# Side-chain changes in a minibinder directed at a DUF3368 domain

A surface that sets leucines and alanines beside arginines poses two chemical problems at once: a binder must cover the nonpolar patch while accommodating the positive charges around it. The target here, a DUF3368 domain-containing protein from Betaproteobacteria, presented such a surface to an 84-residue minibinder. All structures and binding outcomes below were predicted by computation, and none was measured experimentally.

Target sequence: MSLTTSARIVVADAGPLIALGRLDALHLLPALFAEIQVTATVLAECAARPGFIDAQRIEQAVRDGWLKPCVEQFERPSGRLDPGEASAIARALEIEAGLLLDDRAAVVYARALGLKVIGTLGLLVLAKRRGKIERVAPLIEELQRGGHFLGPLAVQAALLAAGEEII

Starting binder sequence: RRRRLRRIIRRLMRELRSGERSPVEVLRILARILRRSGGWKWDEPPWPDDDSDDGFLGWIIWIVLSGEISNEEDLIEYFREFVA

Backbone model:
Amino acid sequence: MSLTTSARIVVADAGPLIALGRLDALHLLPALFAEIQVTATVLAECAARPGFIDAQRIEQAVRDGWLKPCVEQFERPSGRLDPGEASAIARALEIEAGLLLDDRAAVVYARALGLKVIGTLGLLVLAKRRGKIERVAPLIEELQRGGHFLGPLAVQAALLAAGEEII
Amino acid sequence: RRRRLRRIIRRLMRELRSGERSPVEVLRILARILRRSGGWKWDEPPWPDDDSDDGFLGWIIWIVLSGEISNEEDLIEYFREFVA
Repeated sequence: MSLTTSARIVVADAGPLIALGRLDALHLLPALFAEIQVTATVLAECAARPGFIDAQRIEQAVRDGWLKPCVEQFERPSGRLDPGEASAIARALEIEAGLLLDDRAAVVYARALGLKVIGTLGLLVLAKRRGKIERVAPLIEELQRGGHFLGPLAVQAALLAAGEEII
Repeated sequence: RRRRLRRIIRRLMRELRSGERSPVEVLRILARILRRSGGWKWDEPPWPDDDSDDGFLGWIIWIVLSGEISNEEDLIEYFREFVA
């Protein structure tokens, strides 16, 4: 039905790409989606510290050909959206793609526009349900150890959805 | 049409407001209800043509995953819309 086939192309924001790069889990994206696009603005944000392992892994994903840079029509965003988020939302609207996006304000904005949004935690849960990873909890712990902020309620929802909740 | 679910949600709202029950405990209760009904839908958000009780419960959990719901006040707001 429409819920399972509505978004085969995803435009990725920097936050989730950096998180997956740190986890060495970027390969989950082409395993779950038909095409992954990244705007020039987002890609520049991912490359801001080129000595970091996530930046190197993201660059490799582009060289491998599955993380696809796109030409963007950049509109000036209003409000509080970062330029990368604004560019990703604009691209997703243009091509009717889904979004890989974590920032709460950006997620609320994109959803109000009718876009389909998945975050890093939702992606990990989906990956487990599709048999691409065995456990979500260790990856969440690794993100937290690396200093990524994850909302406490969202973490608990992810563990519950994955069937990995520890009482 | 599910008046039992509405009663449960109203009770959960009262318990959230009083501090008797945490948002995590509420999510656990919702997940249990979904498991008993045999539905747990994670492929995508329950977008607009899934108006079932399972669709609503799945949607709440999904938007918590996105960070849209981050505390009891947010959760109460979504529940209020459901029981209205």

In the starting model, the binder's second and third helices met a target helix bearing L153, A157 and L160. The binder loop between them ran past target R129, while binder E68 and D74 formed salt bridges with target R111 and R104, respectively. Each design was made from, and compared with, the best one so far, termed the baseline.

## L27->F

Following L27->F, the complex showed impaired predicted binding. Leucine, on the binder's second helix, had rested against target L153 and A157. With phenylalanine, the binder could not be placed reliably, so its new contacts were unknown. The rigid ring may have been too bulky for the space between the helices. The baseline was retained.

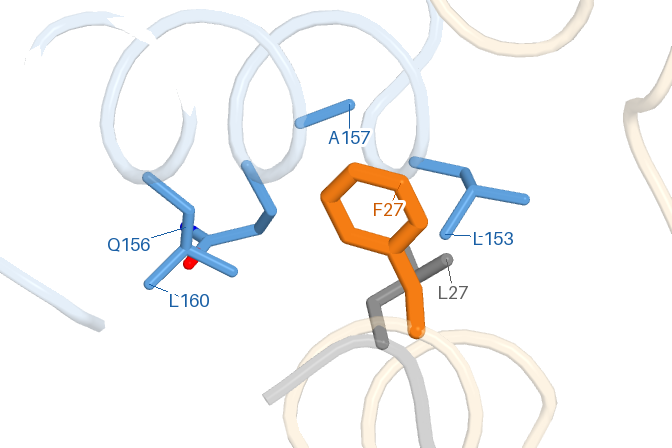
L27->F near target L153, Q156, A157 and L160, with the old side chain in gray, the new one in orange and target residues in blue. Dashes in these pictures mark polar contacts in a single prediction; the description keeps to bonds found in a majority of the models.

## L65->I

The predicted consequence of L65->I for complex formation was a large gain. On the binder's third helix, leucine had contacted target A157 and A158; isoleucine kept both and also reached L121. Elsewhere, binder D43 came against target R129, and binder W62 left target I118. Since the two side chains are isomers, the benefit probably arose from shape, with branching nearer the backbone suiting this nonpolar recess. The design became the baseline.

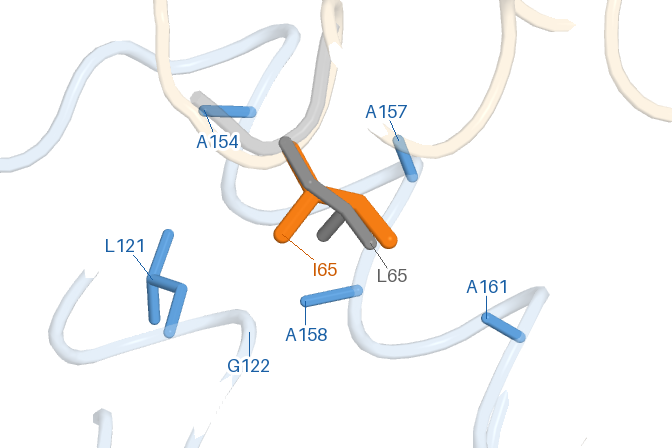
L65->I among target L121, G122, A154, A157, A158 and A161.

## V64->T

Relative to the baseline, V64->T was predicted to benefit binding. Threonine exchanges one of valine's methyl groups for a hydroxyl, and at this third-helix position both residues lay against target L153 and A157. Binder W59 and E68 gained contact with target R111, while the binder's contacts from D43 to R129, W47 to V117 and E68 to V108 lapsed. The local contacts did not explain the gain, although a small shift in the binder's seating may have contributed. The change was carried forward alongside I65.

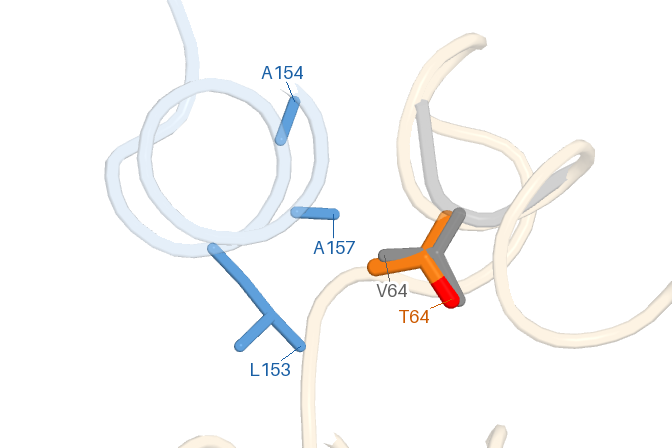
V64->T beside target L153, A154 and A157.

## D74->E

After D74->E, predicted binding was essentially unchanged. Both acids, on the binder's fourth helix, formed a salt bridge with target R104, suggesting that the extra methylene offered nothing new. Binder E44 lost a hydrogen bond to target T5 without evident cost. The baseline kept D74.

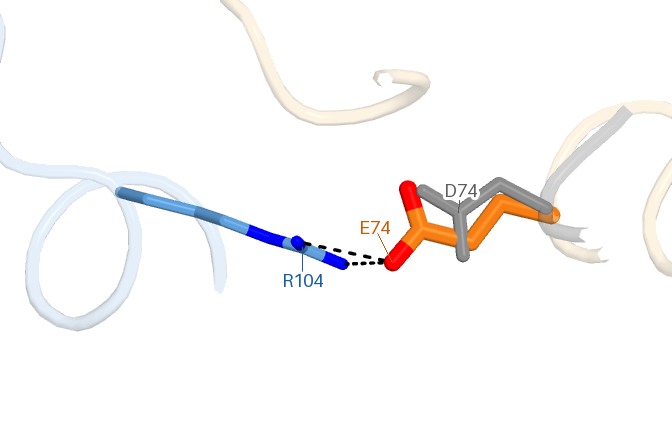
D74->E opposite target R104.

## R35->F

For R35->F, the computed effect on complex formation was negligible. This second-helix arginine had donated a hydrogen bond to the backbone of target L160, but also lay near the like charge of target R129. Phenylalanine found no lasting partner, so removing an attraction and a repulsion together may have balanced out. Binder R28 gained contact with target I167, and the E44 bond to target T5 lapsed. The change was not adopted.

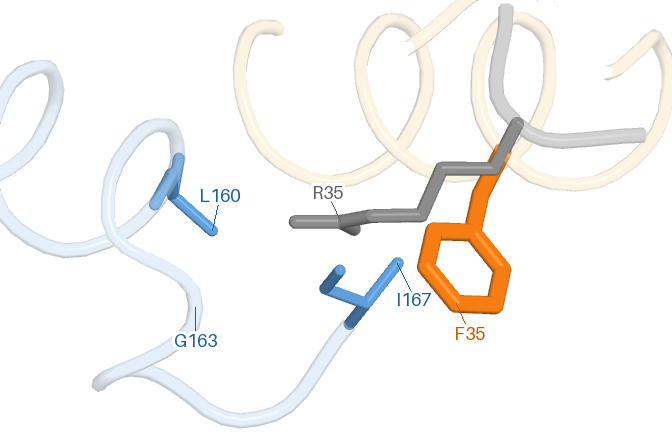
R35->F near target L160, G163 and I167.

## L27->T

L27->T was expected to be detrimental to binding. Whereas leucine had covered target L153 and A157, threonine met Q156, A157 and L160, giving up L153. Binder V24 gained a backbone hydrogen bond to target Q156, and E44 lost its bond to target T5. Taken with the phenylalanine result, this suggested that the position called for leucine's intermediate size and aliphatic character. L27 stayed.

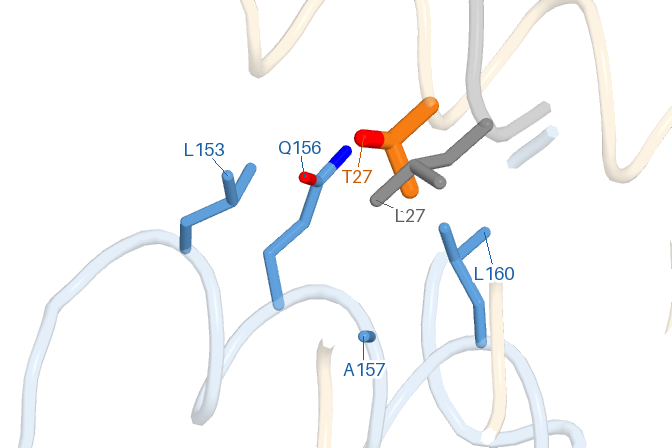
L27->T beside target L153, Q156, A157 and L160.

## L27->E, A31->V and P45->K

Following L27->E, A31->V and P45->K, the complex showed severely impaired predicted binding. In the baseline, binder L27 had contacted target L153 and A157, A31 had met L160, and the loop residue P45 had grazed T5, I118 and L126. No dependable arrangement emerged for the variant. A carboxylate facing a nonpolar patch was a plausible cause, but the changes were not separated. All were discarded.

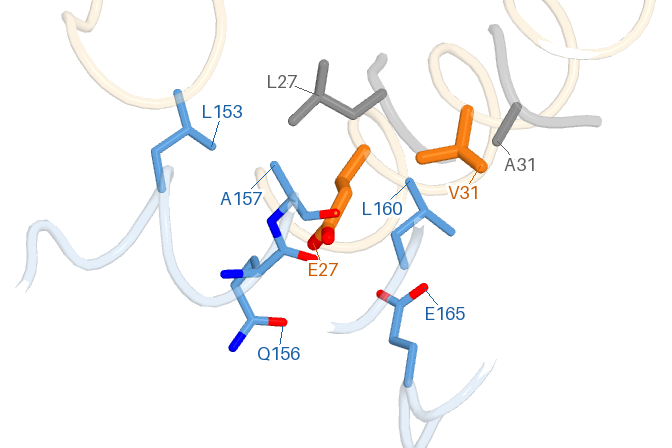
L27->E and A31->V, with the variant superposed on the earlier pose, near target L153, Q156, A157, L160 and E165.

## D43->M

D43->M made little difference to predicted complex formation. In the binder loop, aspartate had formed a backbone hydrogen bond to target R130, and methionine formed one to R129 instead. Such bonds need no particular side chain, which may explain the tolerance. Binder W62 gained target V125, W42 lost R129 and A161, and E44 lost its bond to T5. The baseline stood.

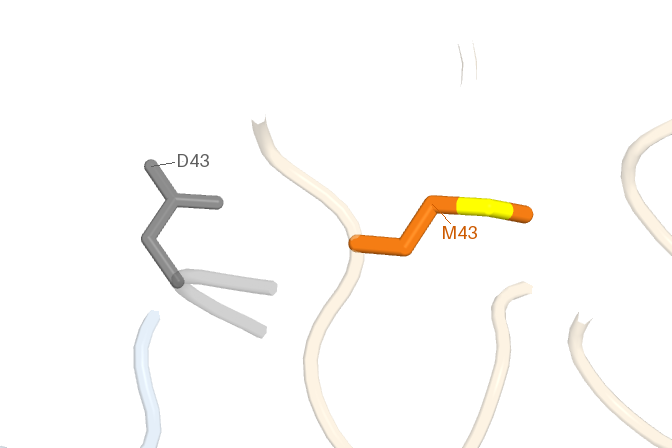
D43->M, with the old binder superposed on the new pose and no target residue near enough to be drawn.

## I69->G

Compared with the baseline, I69->G was predicted to be strongly detrimental. Isoleucine, in the loop after the binder's third helix, had only brushed target L153, and glycine only brushed R104 and G151. Neighbouring binder E68, however, lost its backbone hydrogen bond to target R104 and its packing against V107 and R111. New contacts from binder W62 to the target V117 backbone, and from binder I63 and S66 to R111, did not compensate. Isoleucine probably braced a loop that glycine left too flexible, and it was retained.

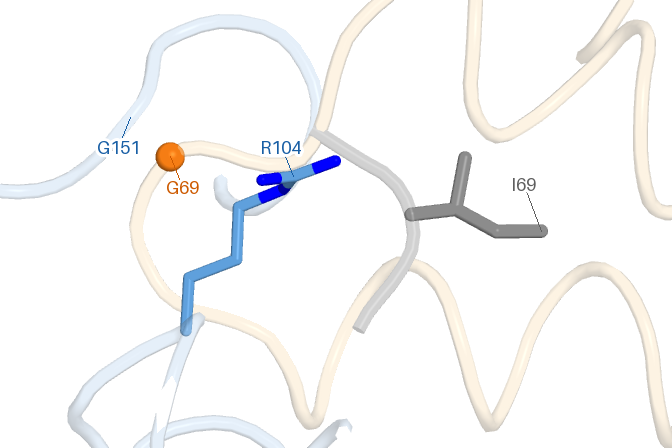
I69->G, with the old binder superposed on the new pose, near target R104 and G151.

## D43->N, E44->Q and I61->T

With D43->N, E44->Q and I61->T, predicted binding was greatly weakened. Binder D43 had made its backbone bond to target R130, while E44 had formed a salt bridge with R130 and both hydrogen-bonded and packed against T5. I61, on the third helix, had lightly touched target A157 and A161. The variant's placement was too uncertain to assign contacts. Neutralising the loop or making the helix more polar could each have been responsible, and none of the changes was kept.

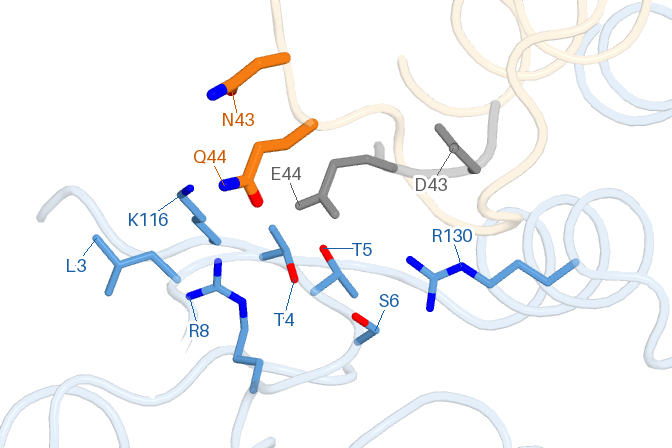
E44->Q and D43->N, with the variant superposed on the earlier pose, near target T4, T5, K116 and R130.

## S70->L

The modelled consequence of S70->L was no appreciable difference in binding. Serine, in the binder loop beside I69, had made marginal contact with target R104 and L153, whereas leucine lay against R104. Arginine offers an aliphatic stem, but covering it here apparently added little. The baseline kept serine.

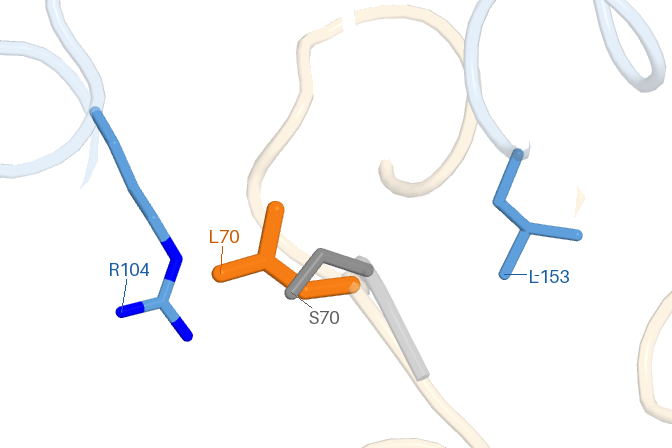
S70->L near target R104 and L153.

## A31->V, W42->G and N71->D

Together, A31->V, W42->G and N71->D were predicted to be neutral for binding. Valine touched target L160 more lightly than alanine had, and position 71 remained at the fringe of target L153. The loop tryptophan had covered target V125, R129 and A161, while glycine made only a backbone hydrogen bond to R129. Binder W40 and D43 gained contact with target R129 and R130, respectively, perhaps compensating for the missing ring, and E44 lost its bond to T5. The set was not adopted.

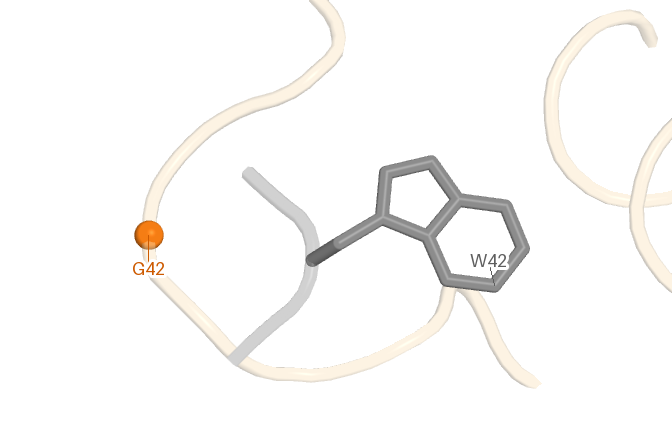
W42->G, with the old binder superposed on the new pose and no target residue within drawing range.

## I65->Y

Following I65->Y, the complex showed a large loss of predicted binding. Tyrosine kept isoleucine's contacts with target L121, A157 and A158 and added G122, V125, A154 and A161. Binder W42 lost target A161, E44 lost its bond to T5, and S70 gained one to R104. The broader contact probably reflected crowding, with a large ring and its hydroxyl forced into a recess better suited to a compact aliphatic group. I65 remained.

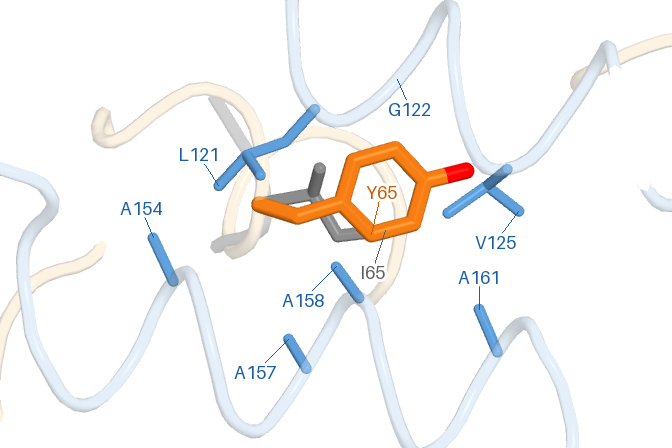
I65->Y among target L121, G122, V125, A154, A157, A158 and A161.

## D43->E, E44->F and E68->H

The computed consequence of D43->E, E44->F and E68->H for complex formation was a loss. Binder E43 formed a salt bridge with target R130 in place of aspartate's backbone bond. F44 abandoned T5 and R130 for target F33, V117 and I118. H68 kept the backbone bond to target R104 and contact with R111, but exchanged V107 for V108 and lacked the R111 salt bridge. Binder S66 and S70 gained hydrogen bonds to R111 and R104, respectively, and W59 left R111. The lost glutamate interactions may have outweighed these additions, though no single change could be blamed. The baseline was retained.

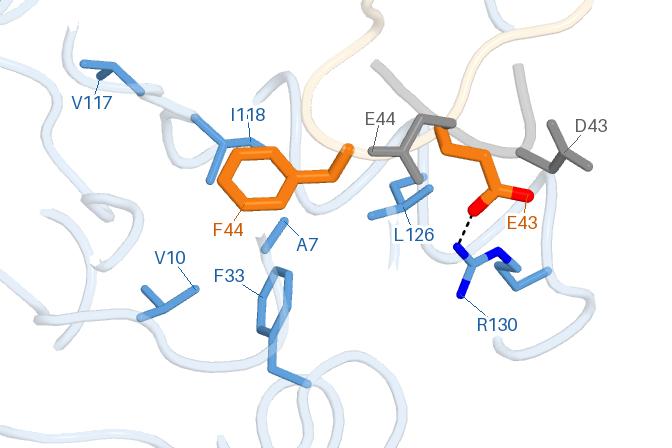
E44->F and D43->E near target F33, V117, I118, L126 and R130.

## A31->V, W47->D and I63->L

Relative to the baseline, A31->V, W47->D and I63->L were jointly predicted to benefit binding. Valine again loosened the contact with target L160. In the binder loop, tryptophan had rested on target K116, whereas aspartate only skimmed M1. On the third helix, leucine settled against target R111, which isoleucine had scarcely reached. E44 lost its bond to target T5. Better packing on R111 and added negative charge near a basic surface were both plausible contributors, but neither was isolated. All three changes entered the baseline.

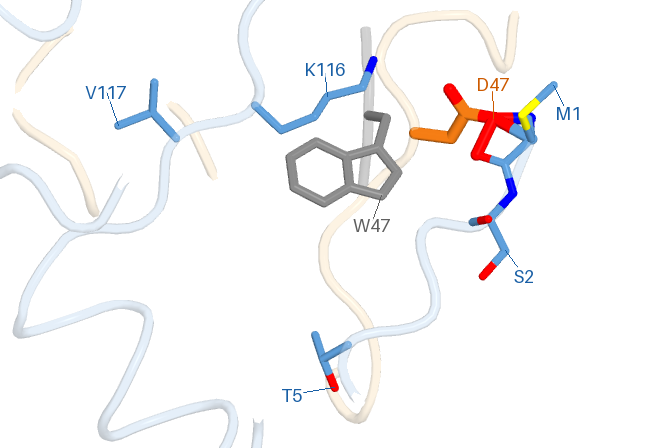
W47->D near target M1, S2, T5, K116 and V117.

## D74->E with V31, D47 and L63

After D74->E in this background, predicted binding again remained about the same. Aspartate now lay at the margin of target R104, and the longer glutamate restored the salt bridge. Binder G67, however, lost its backbone hydrogen bond to that arginine, suggesting that one interaction had simply replaced another. The change was not kept.

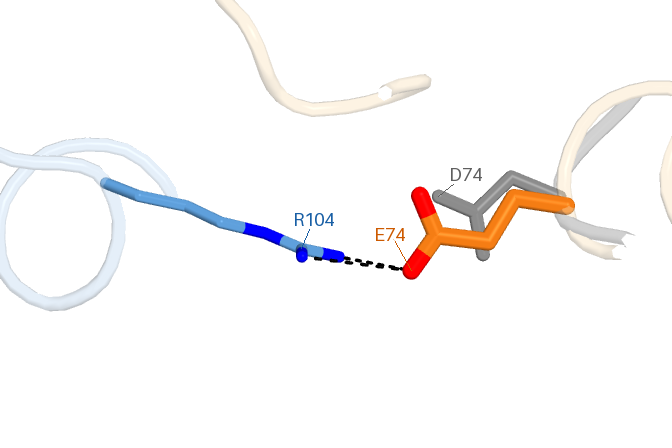
D74->E beside target R104.

## What the target favored in a binder

The best design combined A31->V, W47->D, I63->L, V64->T and L65->I. It was predicted to bind far better than the starting design, with a confidently modelled interface.

Final binder sequence: RRRRLRRIIRRLMRELRSGERSPVEVLRILVRILRRSGGWKWDEPPDPDDDSDDGFLGWIIWLTISGEISNEEDLIEYFREFVA

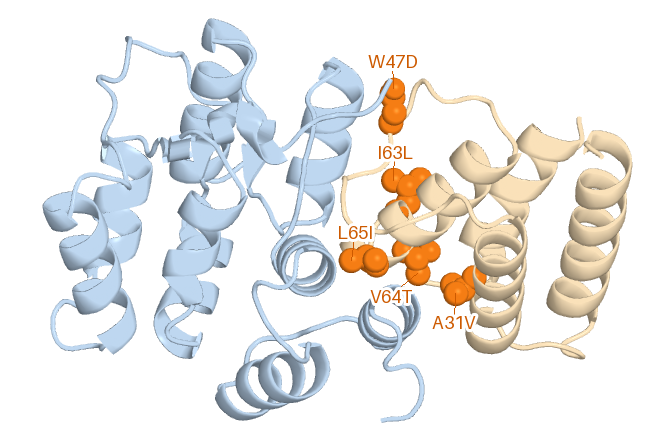
The whole final complex, with the target in pale blue, the binder in pale orange and side chains differing from the start as orange spheres.

The predictions favored closely fitted, moderately sized side chains over the target's nonpolar patch: leucine at binder position 27 against L153 and A157, isoleucine at 65 against L121, A157 and A158, and threonine at 64 beside them. Around the patch, the best model placed binder W59, L63 and E68 against target R111, the G67 and E68 backbones against R104, and E44 against R130. Retaining those glutamates appeared prudent, although they were only ever changed in combination. Binder I69 mattered despite its slight contact, probably by supporting the loop.

The predictions argued against aromatic rings at binder positions 27 and 65, a small polar residue at 27 and glycine at 69. Positions 35, 43, 70 and 74 tolerated the single changes tried, but extra contacts or salt bridges at this rim brought no computed gain on their own.